# Antibody mutations at the helix and loop site of Acb2/Tad1

A helical arginine, lying near both hydrophobic and acidic side chains, was the most distinctive residue of this site on a bacterial Acb2/Tad1 hairpin domain-containing protein. All structures and outcomes here came from computation, and no affinity was measured.

Target: MSERKTEGSVCCESRPETEGEYRVGVSFNPGGNADVDLIKRMAANLIDAVGAAGKDHRCTAIAQTAFEEGAMWAVKSVTKPKRH

Starting Fv: VH: EVQLQESGPSLVKPSQTLSLTCSVTGDSVTSGDWSWIRKFPGNKLEYMGYIKSDGDTGYHPSLKSRISITRDTSKNQYYLQLNSVTTEDTATYYCARVQSDYWGQGTSVTVSS VL: DIVLTQSPATLSVTPGDSVSLSCRASQSIFDFLHWYQQKSHESPRLLIKYARDRMSGIPSRFSGSGSGTDFTLSINSVETEDFGMYFCQQALIRITTFGGGTKLEIK

Computed backbone of the complex, before any changes:
Amino acid sequence: MSERKTEGSVCCESRPETEGEYRVGVSFNPGGNADVDLIKRMAANLIDAVGAAGKDHRCTAIAQTAFEEGAMWAVKSVTKPKRH
Amino acid sequence: EVQLQESGPSLVKPSQTLSLTCSVTGDSVTSGDWSWIRKFPGNKLEYMGYIKSDGDTGYHPSLKSRISITRDTSKNQYYLQLNSVTTEDTATYYCARVQSDYWGQGTSVTVSS
Amino acid sequence: DIVLTQSPATLSVTPGDSVSLSCRASQSIFDFLHWYQQKSHESPRLLIKYARDRMSGIPSRFSGSGSGTDFTLSINSVETEDFGMYFCQQALIRITTFGGGTKLEIK
């Protein structure tokens, strides 16, 4: 479920998700954190770009996995509570 | 369902501080990012700034010297303080969670002698 | 500073006409462009996310296109409830910015 709808408004079924959007879960942001949305959209775009431009299947798969993993750590970083 | 409601004065004198409250129901003000946006006469929108779930803030560069966004988690409210207002600060002020397209109704503020 | 320039400033049409509203960014924002509608005395309403993704509940006559710096909101067969202001918003930089708006009004 996208966050939204409101929930306010709910995105979007006007087109199928891309591979990158699916892999990062681009619509999943229950906390409404804008940094999460940005990170996920950029990571999805990277996954899709290398999918389209890649010449070697193995390298493409490794790169896409790395971008997906990086997105997971980045999301953890921007949602981490402050240390007291 | 998340609801936002602005409250505060509708008239403020030049050089004074504009103080507005956003009351949030249906979700915690510590969940997500919460913003203030204003619409000037002539229908121009300006994003003023935000407060994040952890309390960190960010402000529009033109407002940085006189804006403050704070919150009170026990009341589930967040606040706008805009110091040293002029007639150019006359606008309709919205509180919003833009990521989720939640907006308050807007409150009209006139800065006039 | 990402500046969004919307044109035209005003668009006068008869219901049933099809229209296109333009938004240009001062630098590439990839697909980080959202479209809002705001009618008189109402809060803004999100129509399109990420240049082309129509929000749930938004009529199919609304569509978005473009990437990089050049974006278009299209309304096929304008209906009477569509009149009002339309704004684009860049979502790339955290302190977001809005375009100056296009007023869609009845001829």

HC and LC mark the antibody's heavy and light chains, each numbered sequentially; unprefixed residues belong to the target. The baseline was the best design at each point.

## HC G32D

HC G32 shared a backbone hydrogen bond with target G31. Versus the baseline, the aspartate mutant was predicted to be the weaker binder. It yielded no reliable pose; the close backbone approach may have left no room for a side chain.

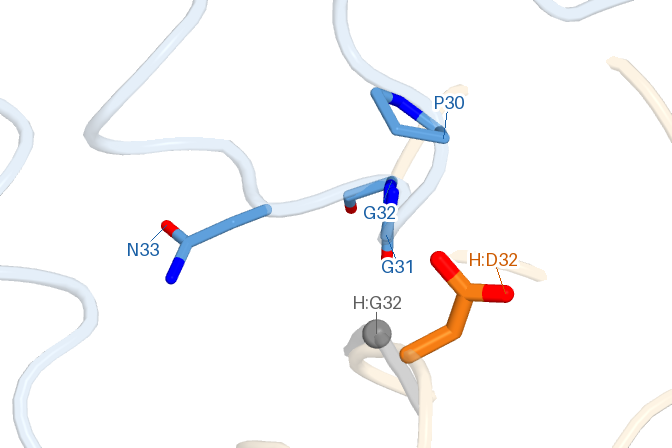
HC G32D overlaid on the baseline pose near P30–N33, with the old side chain gray, the new orange and the target blue. Dashes in these pictures mark polar contacts in a single prediction; some don't hold up in repeat predictions, and the text doesn't count them.

## HC K52Q/Q99W and LC D31E

HC K52 formed a salt bridge with D35, HC Q99 met G32 and hydrogen-bonded to D37, and LC D31 grazed R41 and N45. With these mutations, predicted affinity stayed about level. HC Q52 only brushed D35, HC W99 rested on A34, and LC E31 and LC Y50 bonded to N45 and D37 respectively. These gains may have offset the lost bridge.

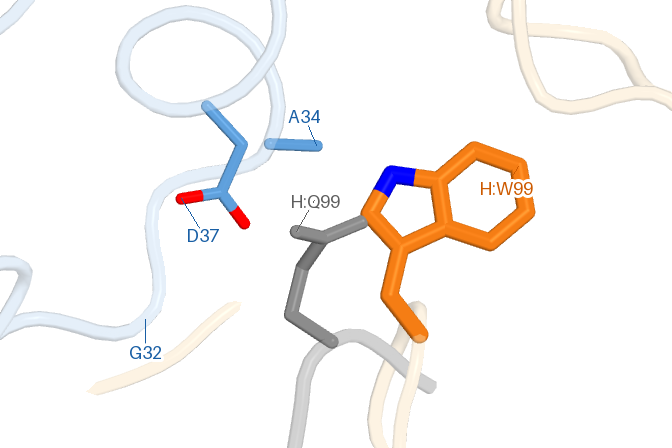
HC Q99W with target G32, A34 and D37.

## HC Q99M/S100G and LC D53Y

HC Q99 bonded to D37, HC S100 to the S9 backbone, and LC D53 bridged R15 and R41. Predicted binding favored the baseline. The mutant could not be placed confidently; losing polar partners for D37 and both arginines was a plausible cause.

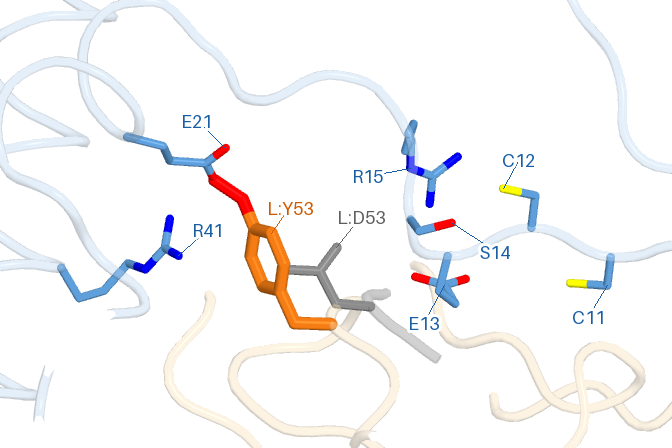
LC D53Y with target R15, E21 and R41.

## HC S53R/Q99Y/S100R

HC S53 had no stable contact, while HC Q99 met G32 and D37, and HC S100 met S9. This mutant was modelled as a stronger binder and became the baseline. HC Y99 lay across N29, G32, A34 and D37, HC R53 bonded to the G31 backbone, and HC R100 to that of N29 and P30. The pose shifted, and LC Y50 bonded to D37. The glycine-rich loop's exposed backbone probably suited arginine donors and a flat ring, though no mutation was isolated.

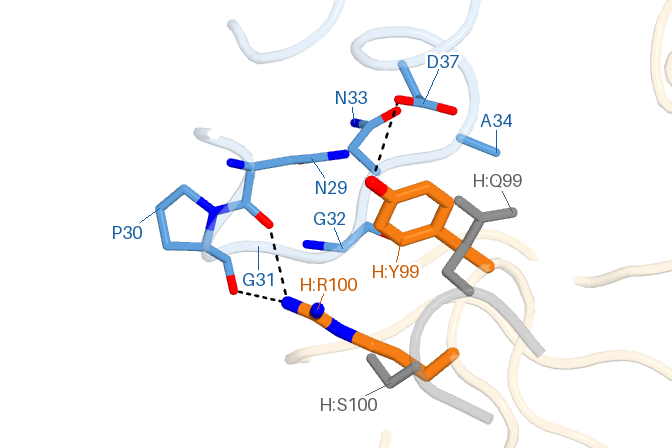
HC Q99Y/S100R with target N29–A34 and D37.

## HC D33I/K52F/D54T

HC D33 now lacked a lasting contact, HC K52 bridged D35, and HC D54 lay against K82, bonding through backbone. Computed affinity fell sharply. No dependable pose emerged, perhaps because the charges facing D35 and K82 were removed together.

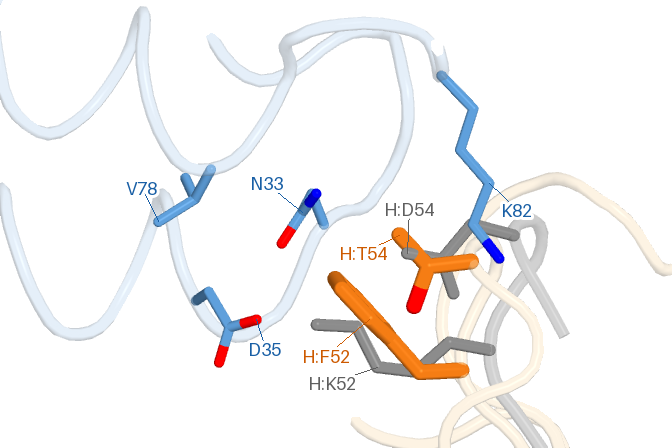
HC K52F/D54T overlaid on the baseline pose near target D35 and K82.

## HC R53Y/Y99Q and LC D31E

HC R53 bonded to G31, HC Y99 covered the loop and D37, and LC D31 skimmed N45. Predicted binding was roughly a tie. HC Q99 retained only G32 and A34, but HC Y53 bonded to the V78–K80 backbone and LC E31 to N45, possibly compensating.

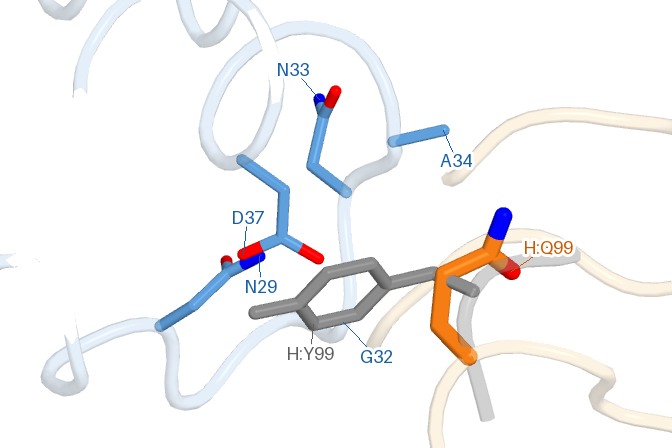
HC Y99Q with target N29, G32, A34 and D37.

## HC R53Y/Y99S/R100Y

The two HC arginines bonded to the N29–G31 backbone, and HC Y99 spanned N29, G32, A34 and D37. Against the baseline, the mutant was expected to bind more weakly. HC Y53 moved to V78–K80, HC S99 touched G32 and bonded to D37, and HC Y100 lay along the loop, bonding to N29. The contacts remained extensive and did not clearly explain the decline.

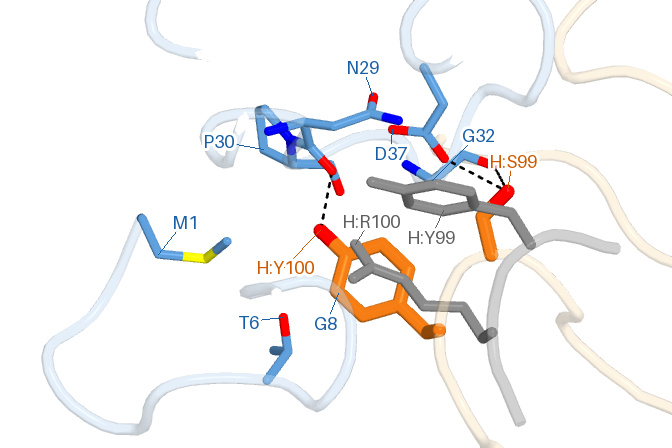
HC Y99S/R100Y with target G8, N29, P30, G32 and D37.

## HC K52Y and LC Y50R/L92W

HC K52 paired with D35, LC Y50 bonded to D37 and leaned on R41, and LC L92 grazed L38 and M42. Predicted affinity dropped steeply. The pose was unresolved; a lost salt bridge, an arginine beside R41 or tryptophan's bulk could each have contributed.

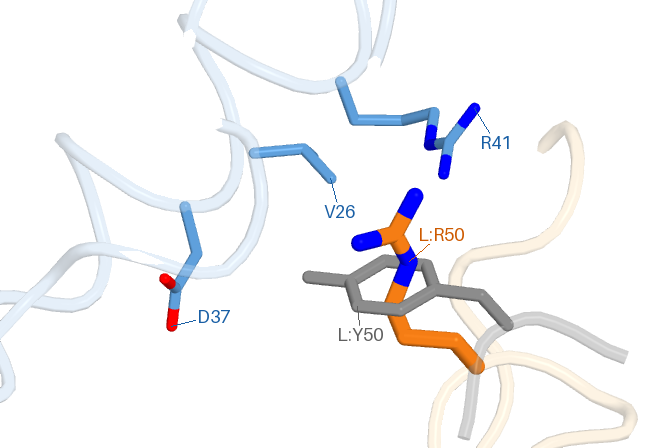
LC Y50R with target D37 and R41.

## HC D33N/Y99R and LC F32L

HC D33 had no persistent partner, HC Y99 covered the loop and D37, and LC F32 rested on L38, R41 and M42. The baseline held the predicted advantage. HC N33 only brushed G32 and A34. HC R99 bridged D37, but LC L32 lost M42, and the hydrogen bonds of HC R100 and LC Y50 disappeared, probably outweighing that gain.

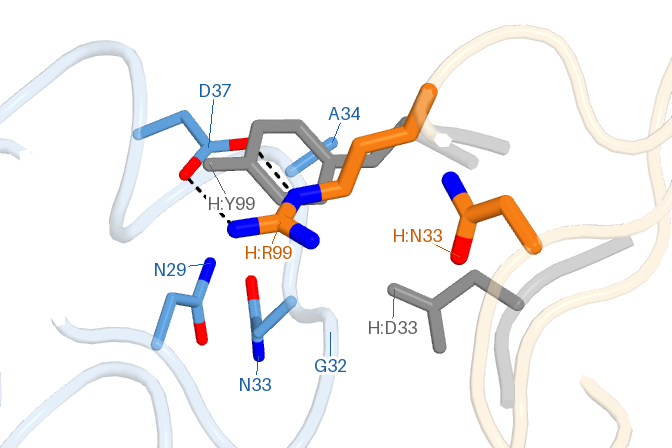
HC D33N/Y99R with target N29, G32, A34 and D37.

## LC Y50W

LC Y50 lay against D37 and R41, hydrogen-bonding to D37. The tryptophan mutant was predicted to be the weaker binder. LC W50 kept only R41, and HC Y99 slipped off N29, G32 and D37, although HC R100 now bridged D37. A larger ring without the hydroxyl apparently unsettled both chains.

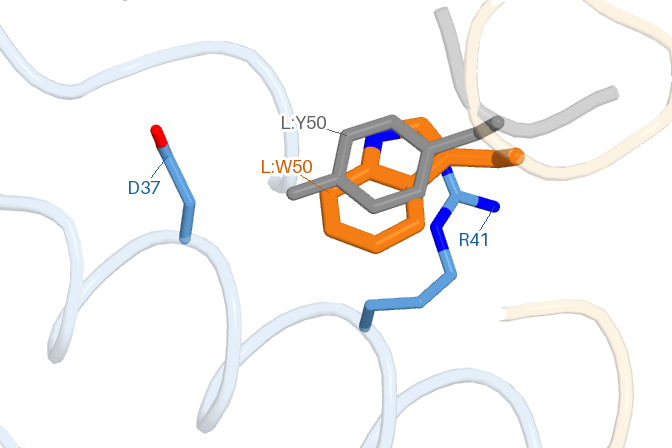
LC Y50W with target D37 and R41.

## LC D31E

LC D31 made only glancing contact with N45. With glutamate, predicted affinity rose, and the mutant became the baseline. LC E31 hydrogen-bonded to N45, probably helped by its extra methylene. The pose also shifted, with HC Y102 bonding to the T6 backbone and HC R100 releasing N29, so reach may not have been the whole explanation.

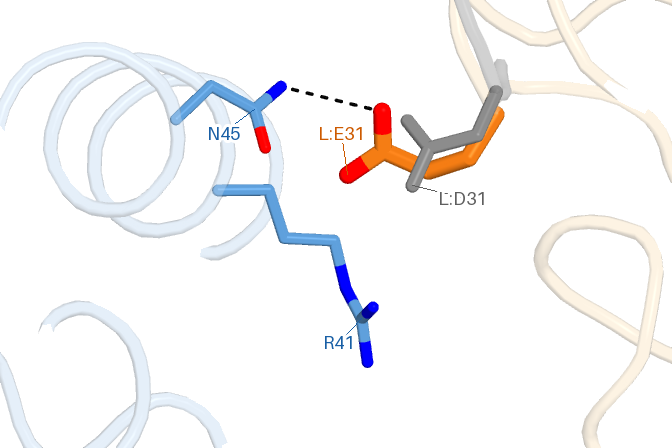
LC D31E with target R41 and N45.

## LC D53S

LC D53 formed salt bridges with R15 and R41. In predicted binding, the baseline came out ahead. LC S53 held no stable contact, suggesting that a short, neutral side chain could not replace a carboxylate between two arginines.

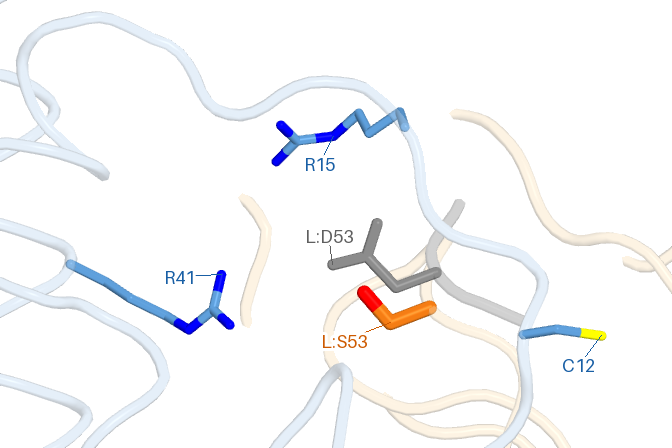
LC D53S with target C12, R15 and R41.

## HC D54G/Y99R and LC F30Y

HC D54 now grazed K82, HC Y99 covered the loop and bonded to N29 and D37, and LC F30 rested on M42. The mutant was modelled as a much weaker binder. HC G54 lost contact, LC Y30 kept M42, and HC R99 bridged D37 but left A34. The loss of hydrogen bonds from HC R53, HC Y102 and LC Y50 suggested wider loosening.

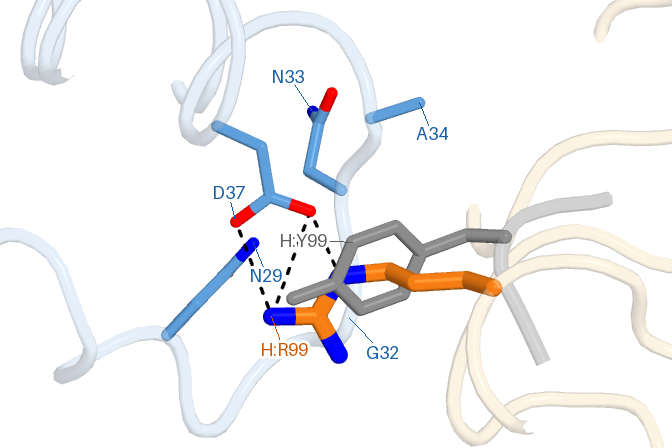
HC Y99R with target N29, G32, A34 and D37.

## HC Y99R/R100Q/D101P

HC Y99 bonded to N29 and D37, HC R100 met E7, G8 and the P30 backbone, and HC D101 had no lasting contact. Expected affinity decreased. HC R99 again bridged D37, but HC Q100 only skimmed E7 and HC P101 found no partner. The bridge apparently could not offset the lost loop bonds.

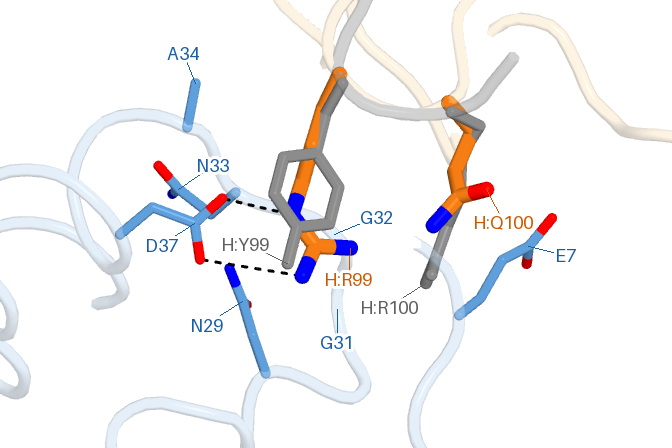
HC Y99R/R100Q with target E7, N29, G32 and D37.

## HC K52R

HC K52 formed a salt bridge with D35. Mutant and baseline were about even in predicted binding. HC R52 kept the bridge, suggesting that either cation served, and the loss of the HC Y102 bond to T6 had no evident cost.

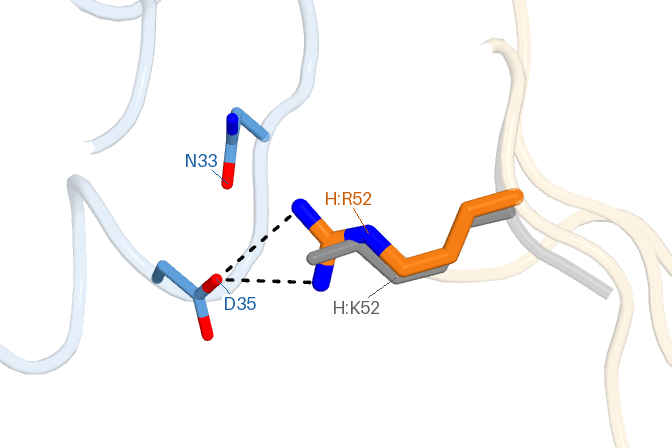
HC K52R with target N33 and D35.

## LC R54K/S56F/I93R

LC R54 lay against E13 with a backbone hydrogen bond, LC S56 touched V10, and LC I93 had no stable contact. This mutant was predicted to bind more strongly and became the baseline. LC K54 kept the backbone bond and added a salt bridge to E13, LC F56 paired backbones with V10, and LC R93 remained unengaged. A firmer hold on V10–E13 was the likely reason, though the mutations were not separated.

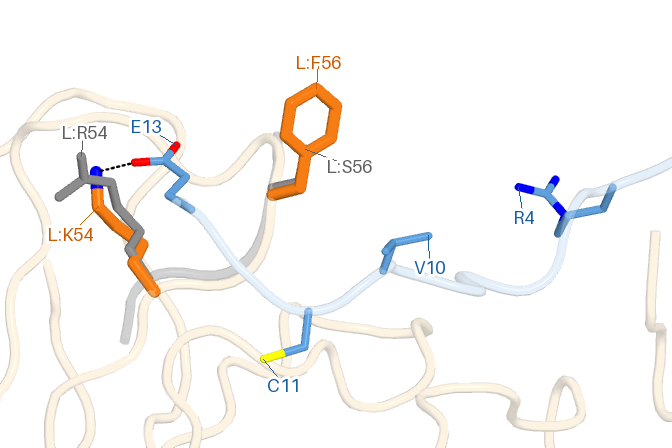
LC R54K/S56F with target V10, C11 and E13.

## What the predictions favored

The best design carried HC S53R/Q99Y/S100R and LC D31E/R54K/S56F/I93R. Its predicted binding was far better than the start's, with a moderately confident interface.

Final Fv: VH: EVQLQESGPSLVKPSQTLSLTCSVTGDSVTSGDWSWIRKFPGNKLEYMGYIKRDGDTGYHPSLKSRISITRDTSKNQYYLQLNSVTTEDTATYYCARVYRDYWGQGTSVTVSS VL: DIVLTQSPATLSVTPGDSVSLSCRASQSIFEFLHWYQQKSHESPRLLIKYARDKMFGIPSRFSGSGSGTDFTLSINSVETEDFGMYFCQQALRRITTFGGGTKLEIK

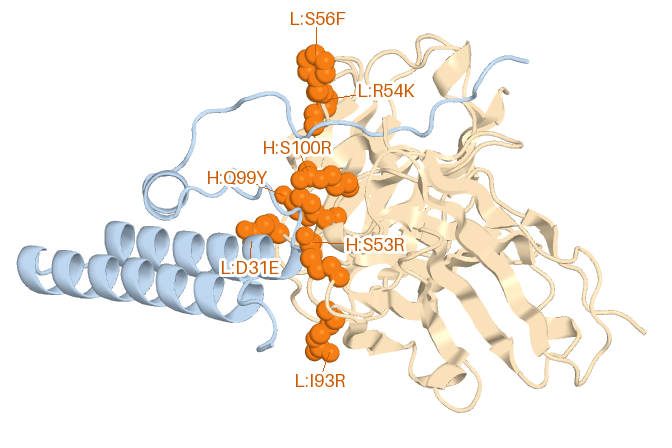
The final complex, with the target pale blue, the antibody pale orange and mutated side chains as orange spheres.

Single mutants gave the clearest guidance. The predictions favored an acid at LC 53 between R15 and R41, tyrosine at LC 50 against D37 and R41, glutamate at LC 31 for N45, and glycine at HC 32. Lysine or arginine served at HC 52 opposite D35.

Combined mutants supported tyrosine at HC 99 and arginines at HC 53 and HC 100 along the N29–A34 stretch, with LC K54 and LC F56 along V10–E13. The best design also retained LC F30 and LC F32 on the L38/M42 patch, LC R94 at D35, and HC D54 and HC D56 at K82.

The mutations to avoid were HC G32D, LC Y50W and LC D53S. Arginine at HC 99, aromatics at HC 52 and replacements of HC D54 also fared poorly in the predictions, although only ever alongside other mutations.